User: What is the target?

Model: It is bL28, a protein of the large ribosomal subunit, from Mesorhizobium japonicum.

User: These are my starting sequences.

Target: MSRTCELTAKAVQTGNNVSHANNKTKRRFLPNLVNVTLISEALNQNVRLRISANALRSVEHRGGLDAFLAKADVKELSQRARLLKKQIAKKLAEQVAA

Nanobody binder: QVQLVESGGGLVQAGGSLRLSCAASGRFDDGFWMGWFRQAPGKEREFVAAIAGEDDDEYYADSVKGRFTISRDNAKNTVYLQMNSLKPEDTAVYYCAAFDVSAARRRRKPYLGYWGQGTQVTVSS

Where is the site?

Model: Numbering each chain sequentially, it covers helical target residues between Asp66 and Ala97, plus loop residues Glu41, Ala42, Ala72 and Asp73. Every structure and outcome here is a computed prediction, with no laboratory measurement behind it. Each step changes the binder and is compared with the working design, the best so far.

User: Should Glu58Asp, in CDR2, be avoided?

Model: No, it boosts predicted binding and enters the working design. Glu58 only grazes target Lys86, whereas Asp58 makes a salt bridge and a backbone hydrogen bond with it. Binder Asp57 also gains a salt bridge to target Lys85. The shorter acid may fit better against these lysines.

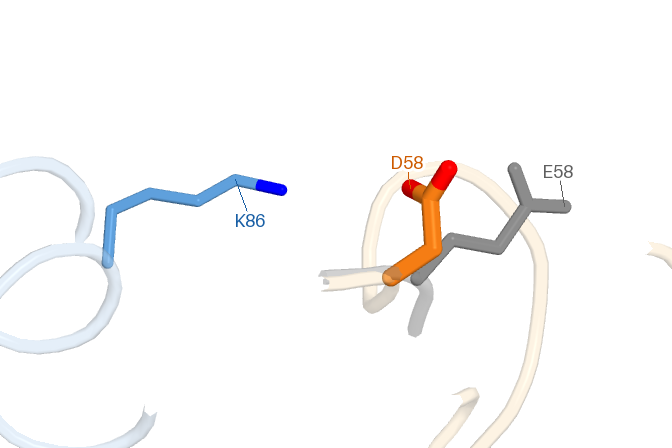
Glu58Asp beside target Lys86, with the old side chain gray, the new one orange and target residues blue. Here and below, any dashes link polar atoms that lie close in one sampled model; the text goes by what most predictions agree on, which may be fewer bonds.

User: Is Asp56Leu with Tyr111Asp expected to bind more strongly or more weakly?

Model: More weakly, and no reliable pose emerges. Asp56 in CDR2 only brushes target Lys86, and Tyr111 in CDR3 brushes target Val96. Such light contacts leave the loss unexplained.

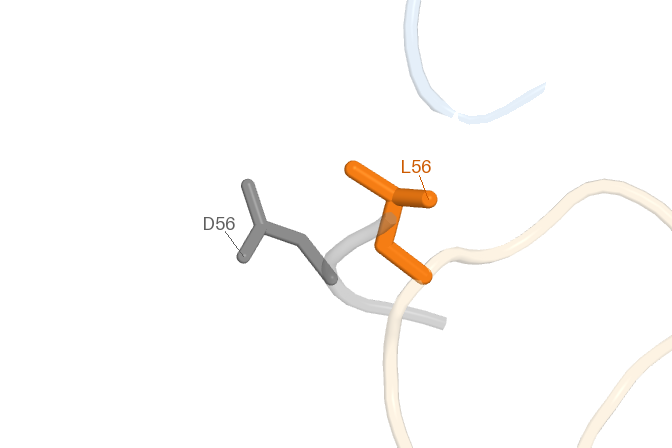
Asp56Leu, with no target residue near enough to draw.

User: Is Trp33Val, in CDR1, predicted to bind worse?

Model: Yes, far worse, with no dependable pose. Trp33 rests on target Ala89. Alanine leaves room for a broad ring against the helix, and valine probably cannot fill that space.

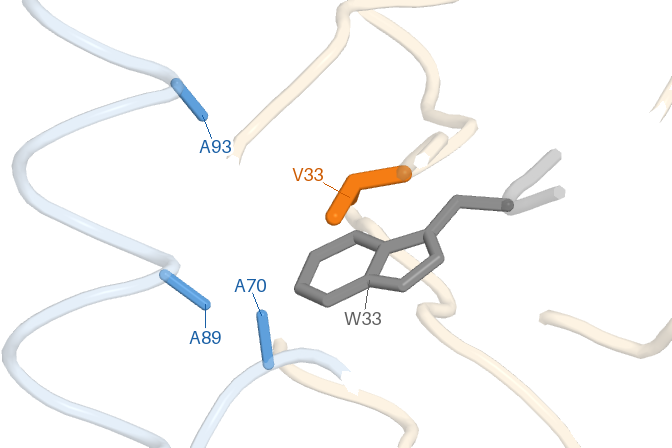
Trp33Val with target Ala70, Ala89 and Ala93.

User: I need to at least match the working design. Does Tyr59Glu with Ser102Gln clear that bar?

Model: No, the prediction falls far short and the pose is uncertain. Tyr59 in CDR2 lies against target Lys85, Lys86 and Ala89, while Ser102 in CDR3 meets target Lys71. Losing the ring's packing could outweigh any attraction between glutamate and lysine, but Gln102 may contribute too.

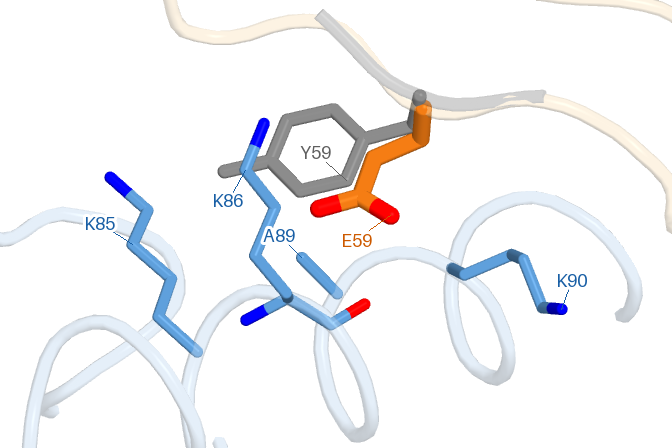
Tyr59Glu laid onto the earlier pose, with target Lys85, Lys86, Ala89 and Lys90.

User: How would you classify the predicted affinity effect of Tyr59Phe with Val101Trp?

Model: Affinity-reducing. In CDR3, Val101 touches target Leu92, and tryptophan additionally reaches Leu69, Ala70, Ile88 and Ala89. However, Phe59 lets go of target Lys85, binder Phe47 leaves target Glu94, and Asp58 loses its backbone hydrogen bond. The bulky ring may unsettle the rest of the interface.

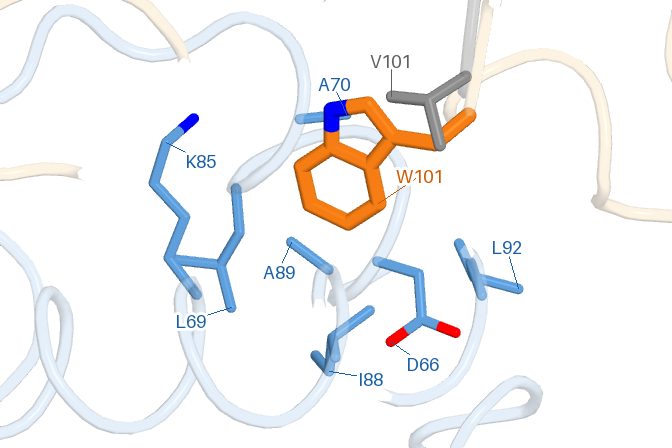
Val101Trp among target residues including Leu69, Ala70, Ile88, Ala89 and Leu92.

User: Should I avoid Gly31Tyr with Trp33Ile?

Model: Yes, predicted binding drops sharply, leaving no trustworthy pose. Gly31 in CDR1 hardly meets target Lys71. Isoleucine, like valine, probably cannot replace the tryptophan ring on target Ala89, though Tyr31 could also interfere.

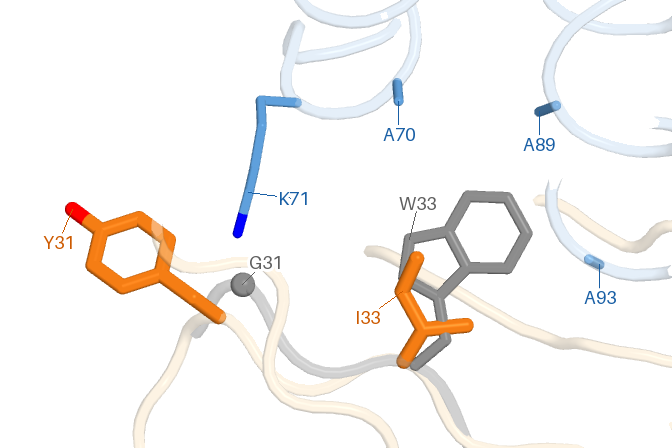
Trp33Ile and Gly31Tyr laid onto the earlier pose, with target Ala70, Lys71, Ala89 and Ala93.

User: Does Phe99Trp with Tyr111His, both in CDR3, model as stronger or weaker?

Model: Weaker. Trp99 adds target Ala93 to the Val96 contact that phenylalanine makes. But His111 loses tyrosine's faint touch on Val96, and Asp58 loses its backbone hydrogen bond to target Lys86. Either change could be responsible.

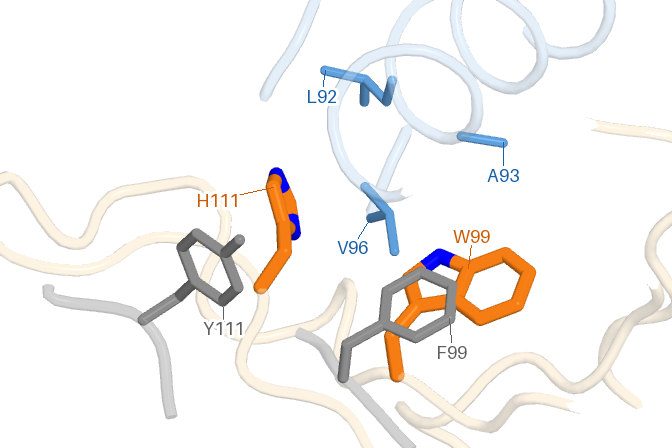
Phe99Trp and Tyr111His with target Leu92, Ala93 and Val96.

User: Is Ser102Leu expected to bind worse?

Model: No, better, so it is carried forward. Serine contacts only target Lys71, while leucine also reaches Ala67. A nonpolar side chain likely suits the alanine methyl and the lysine's hydrocarbon stem, enough to offset losing the bridge from binder Asp57 to target Lys85.

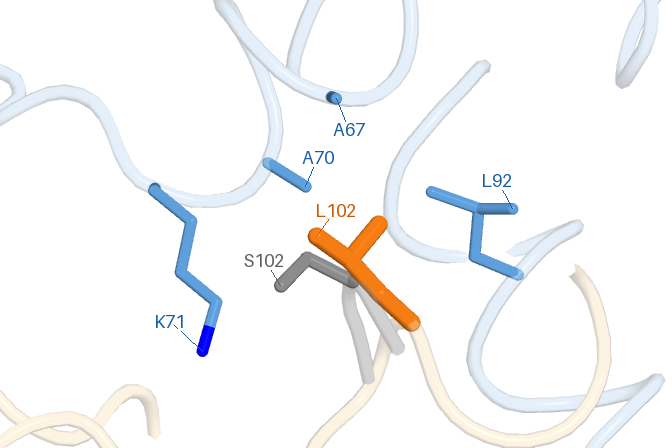
Ser102Leu with target Ala67, Ala70, Lys71 and Leu92.

User: Does Ala52Phe, in CDR2, at least equal the working design?

Model: Yes, it roughly matches it in the prediction, so Ala52 stays. Alanine has no stable contact, whereas phenylalanine leans on target Lys71. Binder Trp33 gains packing and a hydrogen bond to the backbone of target Ala70, and Asp57 regains its Lys85 bridge. Why these bring no benefit is unclear.

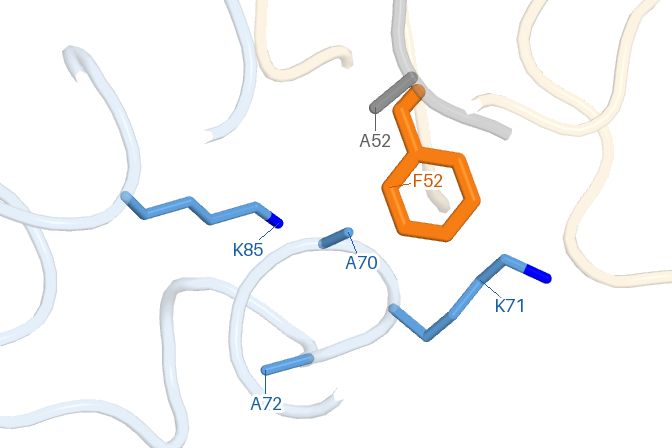
Ala52Phe with target Ala70, Lys71, Ala72 and Lys85.

User: Is Gly31Leu with Asp55Asn predicted to enhance affinity, reduce it or leave it alone?

Model: To reduce it greatly, with no settled pose. Asp55 in CDR2 sits against target Val74, hydrogen-bonds to its backbone and forms a salt bridge with Lys85. Asparagine would ease repulsion from nearby target Asp73 but forfeit that bridge. Replacing Gly31, near target Lys71, may also cost backbone flexibility.

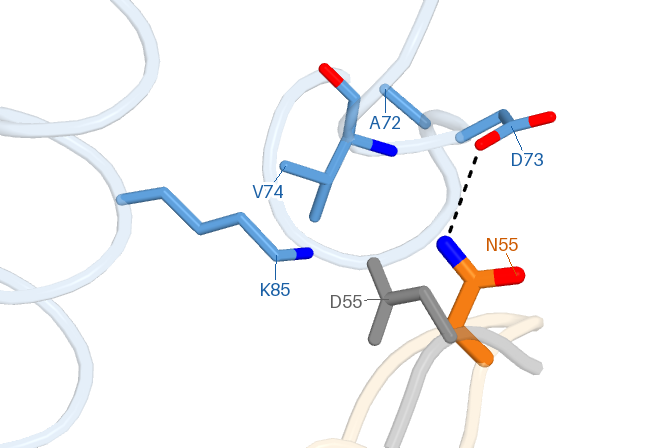
Asp55Asn with target Ala72, Asp73, Val74 and Lys85.

User: Is Tyr59Phe with Leu112Phe one to avoid?

Model: Yes, modelled binding drops. Phe59 keeps target Lys86 and Ala89 and adds Lys85, which binder Asp57 also bridges again. In CDR3, position 112 loses its slight contact with target Val96, and Arg105 its hydrogen bond to the backbone of target Gly63. Both Phe59 variants decline, but each has a second change.

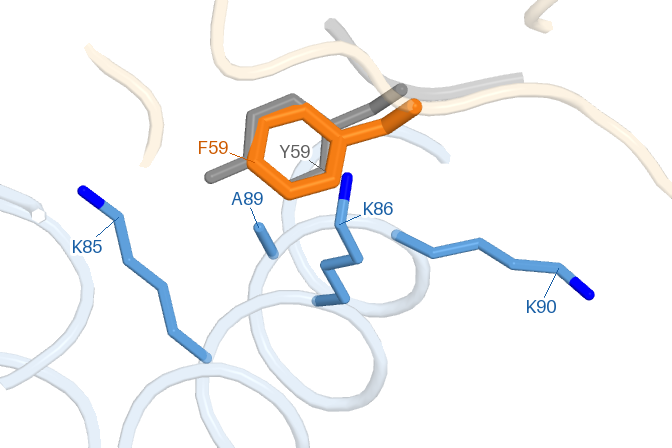
Tyr59Phe with target Lys85, Lys86, Ala89 and Lys90.

User: Which describes Ala104Ile, in CDR3: a stronger or a weaker predicted binder?

Model: A weaker one. Alanine touches target Gln95, and isoleucine adds Val96. Binder Arg105 trades its hydrogen bond with target Gly63 for a salt bridge with Glu41. The branched side chain may nudge the loop, though the contacts show no clear cause.

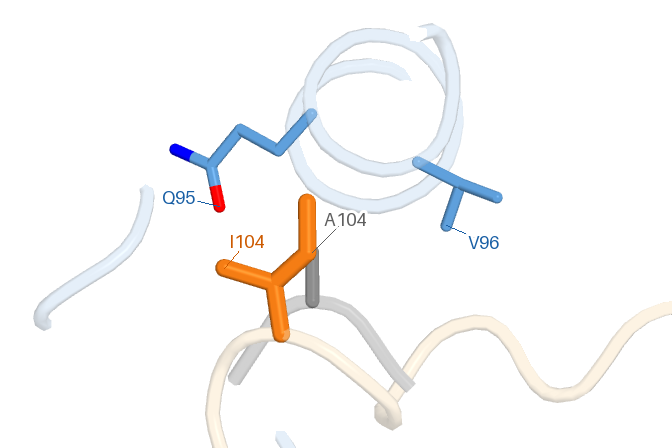
Ala104Ile with target Gln95 and Val96.

User: Does Val101Phe model as a worse binder?

Model: Yes, much worse, and it cannot be placed with confidence. Valine nestles against target Leu92 and Ala93, where a rigid ring may fit poorly. Size alone is no explanation, since the earlier tryptophan variant keeps a pose.

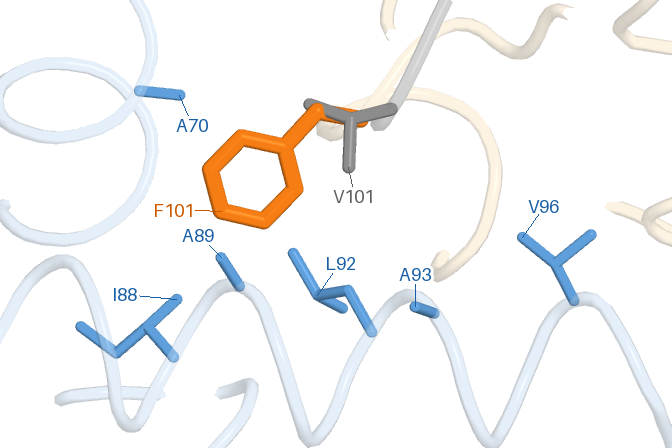
Val101Phe among target residues including Ala89, Leu92 and Ala93.

User: Does Asp57Ser with Gly113Pro meet the working design's standard?

Model: Yes, it is predicted to surpass it, and both changes are kept. Ser57 gives up aspartate's packing on target Val74 and its current salt bridge to Lys86. Pro113 in CDR3 grazes target Val96, where glycine has no steady contact. Binder Arg105 leaves target Gly63 for Asp66 and a bridge to Glu41, and Asp55 now touches target Asp73. Proline may stiffen the loop, but neither change is tested alone.

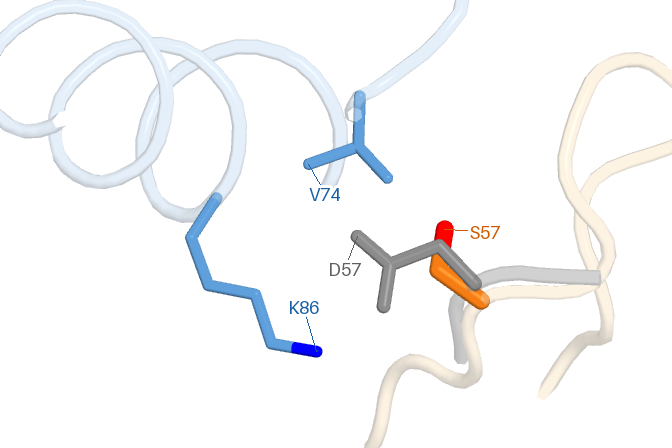
Asp57Ser with target Val74 and Lys86.

User: How does the prediction class Asp58Gly with Pro113Met?

Model: As strongly affinity-reducing, with no credible pose. Asp58 makes a backbone hydrogen bond with target Lys86, and Pro113 skims target Val96. Both replacements allow more backbone movement, which might loosen the loops, and glycine also removes a charge near the target's lysines.

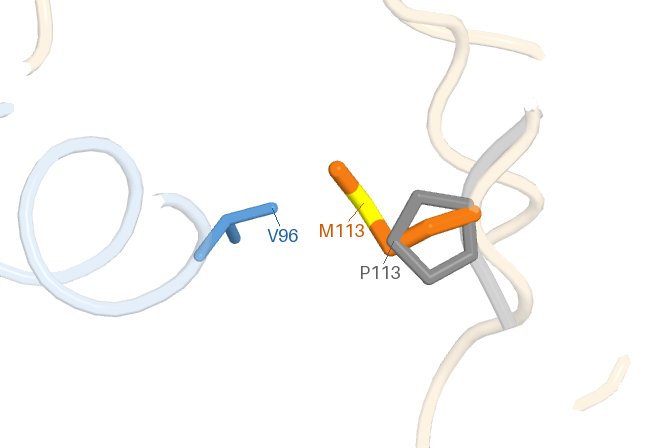
Pro113Met laid onto the earlier pose, with target Val96.

User: Should Ala52Phe with Phe99Tyr be avoided?

Model: Yes, predicted binding falls steeply, and the pose shifts. Position 52 goes from no stable contact to meeting target Ala70, Lys85, Ile88 and Ala89, while position 99 moves from Ala93 and Val96 to Leu92. Binder Trp33 gains contacts, but Phe47, Glu54 and Asp55 lose target Glu94, Lys71 and Asp73, respectively. The new ring at 52 may displace the binder.

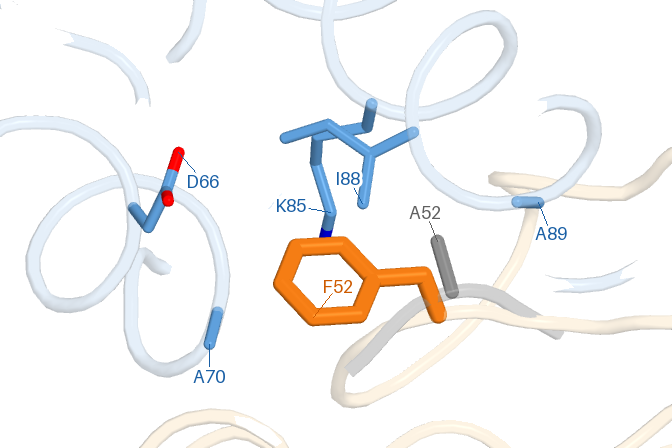
Ala52Phe, with the old binder laid onto the new pose, near target Asp66, Ala70, Lys85, Ile88 and Ala89.

User: Is Glu54Ser with Ala103Gln computed to be stronger or weaker?

Model: Weaker. Glu54 in CDR2 rests on target Lys71, whereas serine only skims that region. Gln103 in CDR3 loses alanine's light touch on target Val96. Binder Leu102 gains target Ala70, but Val101, Ala104 and Arg105 each shed a contact, suggesting that CDR3 sits less snugly.

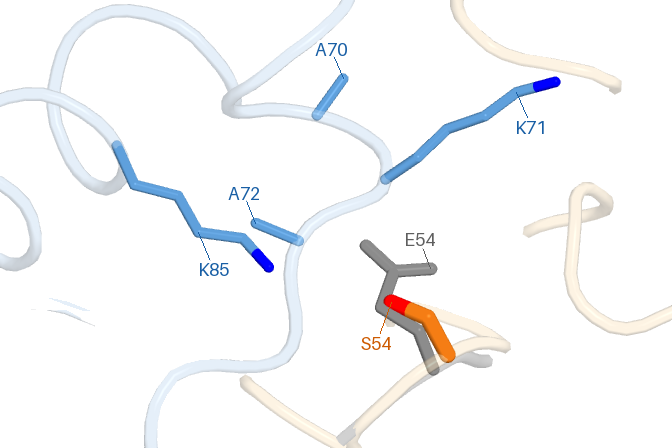
Glu54Ser with target Ala70, Lys71, Ala72 and Lys85.

User: Is predicted binding worse for Glu54Asn with Ala104Ile?

Model: Yes, it is worse. Asn54 replaces packing on target Lys71 with hydrogen bonds to the backbone of Lys71 and Ala72. Ile104 extends from target Gln95 to Leu92 and Val96, and Leu102 gains Ala70, yet binder Tyr59, Val101 and Arg105 each lose a contact. Ile104 also lowers the prediction alone, so asparagine's role is uncertain.

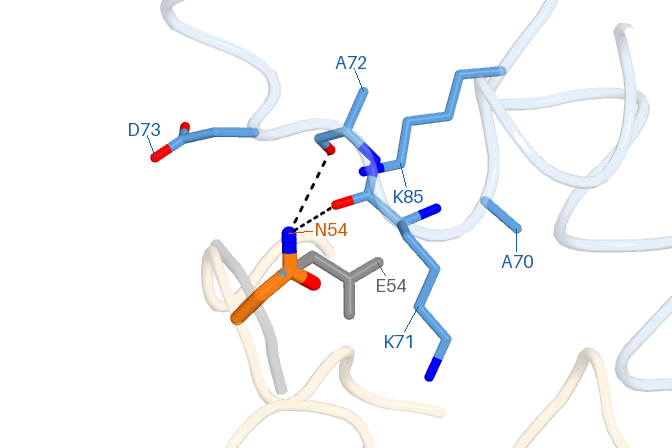
Glu54Asn with target Ala70, Lys71, Ala72, Asp73 and Lys85.

User: Does Ala52Phe alone, on the current working design, clear the bar?

Model: No, the prediction falls far short. Unlike alanine, phenylalanine presses into target Leu69, Ala70, Lys85, Ile88 and Ala89. The pose shifts, with the same gains and losses elsewhere as when Tyr99 accompanies it. Since Phe52 is neutral before Ser57 and Pro113 arrive, tolerance for the ring appears to depend on the surrounding sequence.

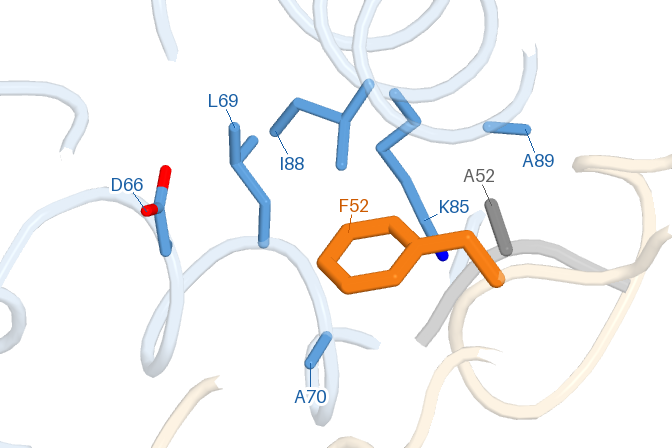
Ala52Phe, with the old binder laid onto the new pose, near target residues including Leu69, Ala70, Ile88 and Ala89.

User: Which design is best overall?

Model: The one carrying Asp57Ser, Glu58Asp, Ser102Leu and Gly113Pro. It is predicted to bind far better than the start, with moderate confidence in its interface.

Its sequence is: QVQLVESGGGLVQAGGSLRLSCAASGRFDDGFWMGWFRQAPGKEREFVAAIAGEDDSDYYADSVKGRFTISRDNAKNTVYLQMNSLKPEDTAVYYCAAFDVLAARRRRKPYLPYWGQGTQVTVSS

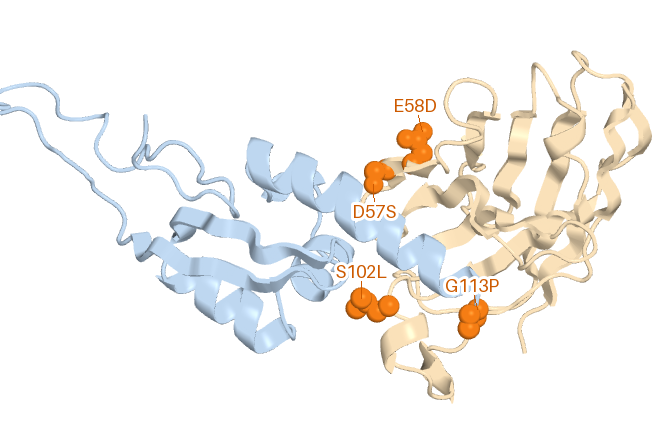
The final complex, with the target pale blue, the binder pale orange and changed side chains as orange spheres.

User: What does this target want from a binder?

Model: The predictions favor nonpolar cover for the target helix from Ala89 to Ala97: tryptophan at binder position 33, compact valine at 101, and the existing phenylalanines at 37, 47 and 99. Leucine at 102 suits target Ala67 and Lys71, and Tyr59 lies along Lys86, Ala89 and Lys90.

Around that core, the favored design sets binder acids by target lysines: Asp55 by Lys85, Asp58 by Lys86, Asp62 by Lys90, and Glu54 and Asp100 by Lys71. Binder Arg105 pairs with target Glu41 and Asp66. Ser57 and Pro113 are supported only as a pair.

The predictions argue against shrinking Trp33, placing phenylalanine at 52 or 101, or putting isoleucine at 104. Replacements at 31, 54, 55 and 59 also fare poorly, though only in combinations. Extra contacts from a bulkier side chain often bring no predicted gain, especially when existing ones are lost.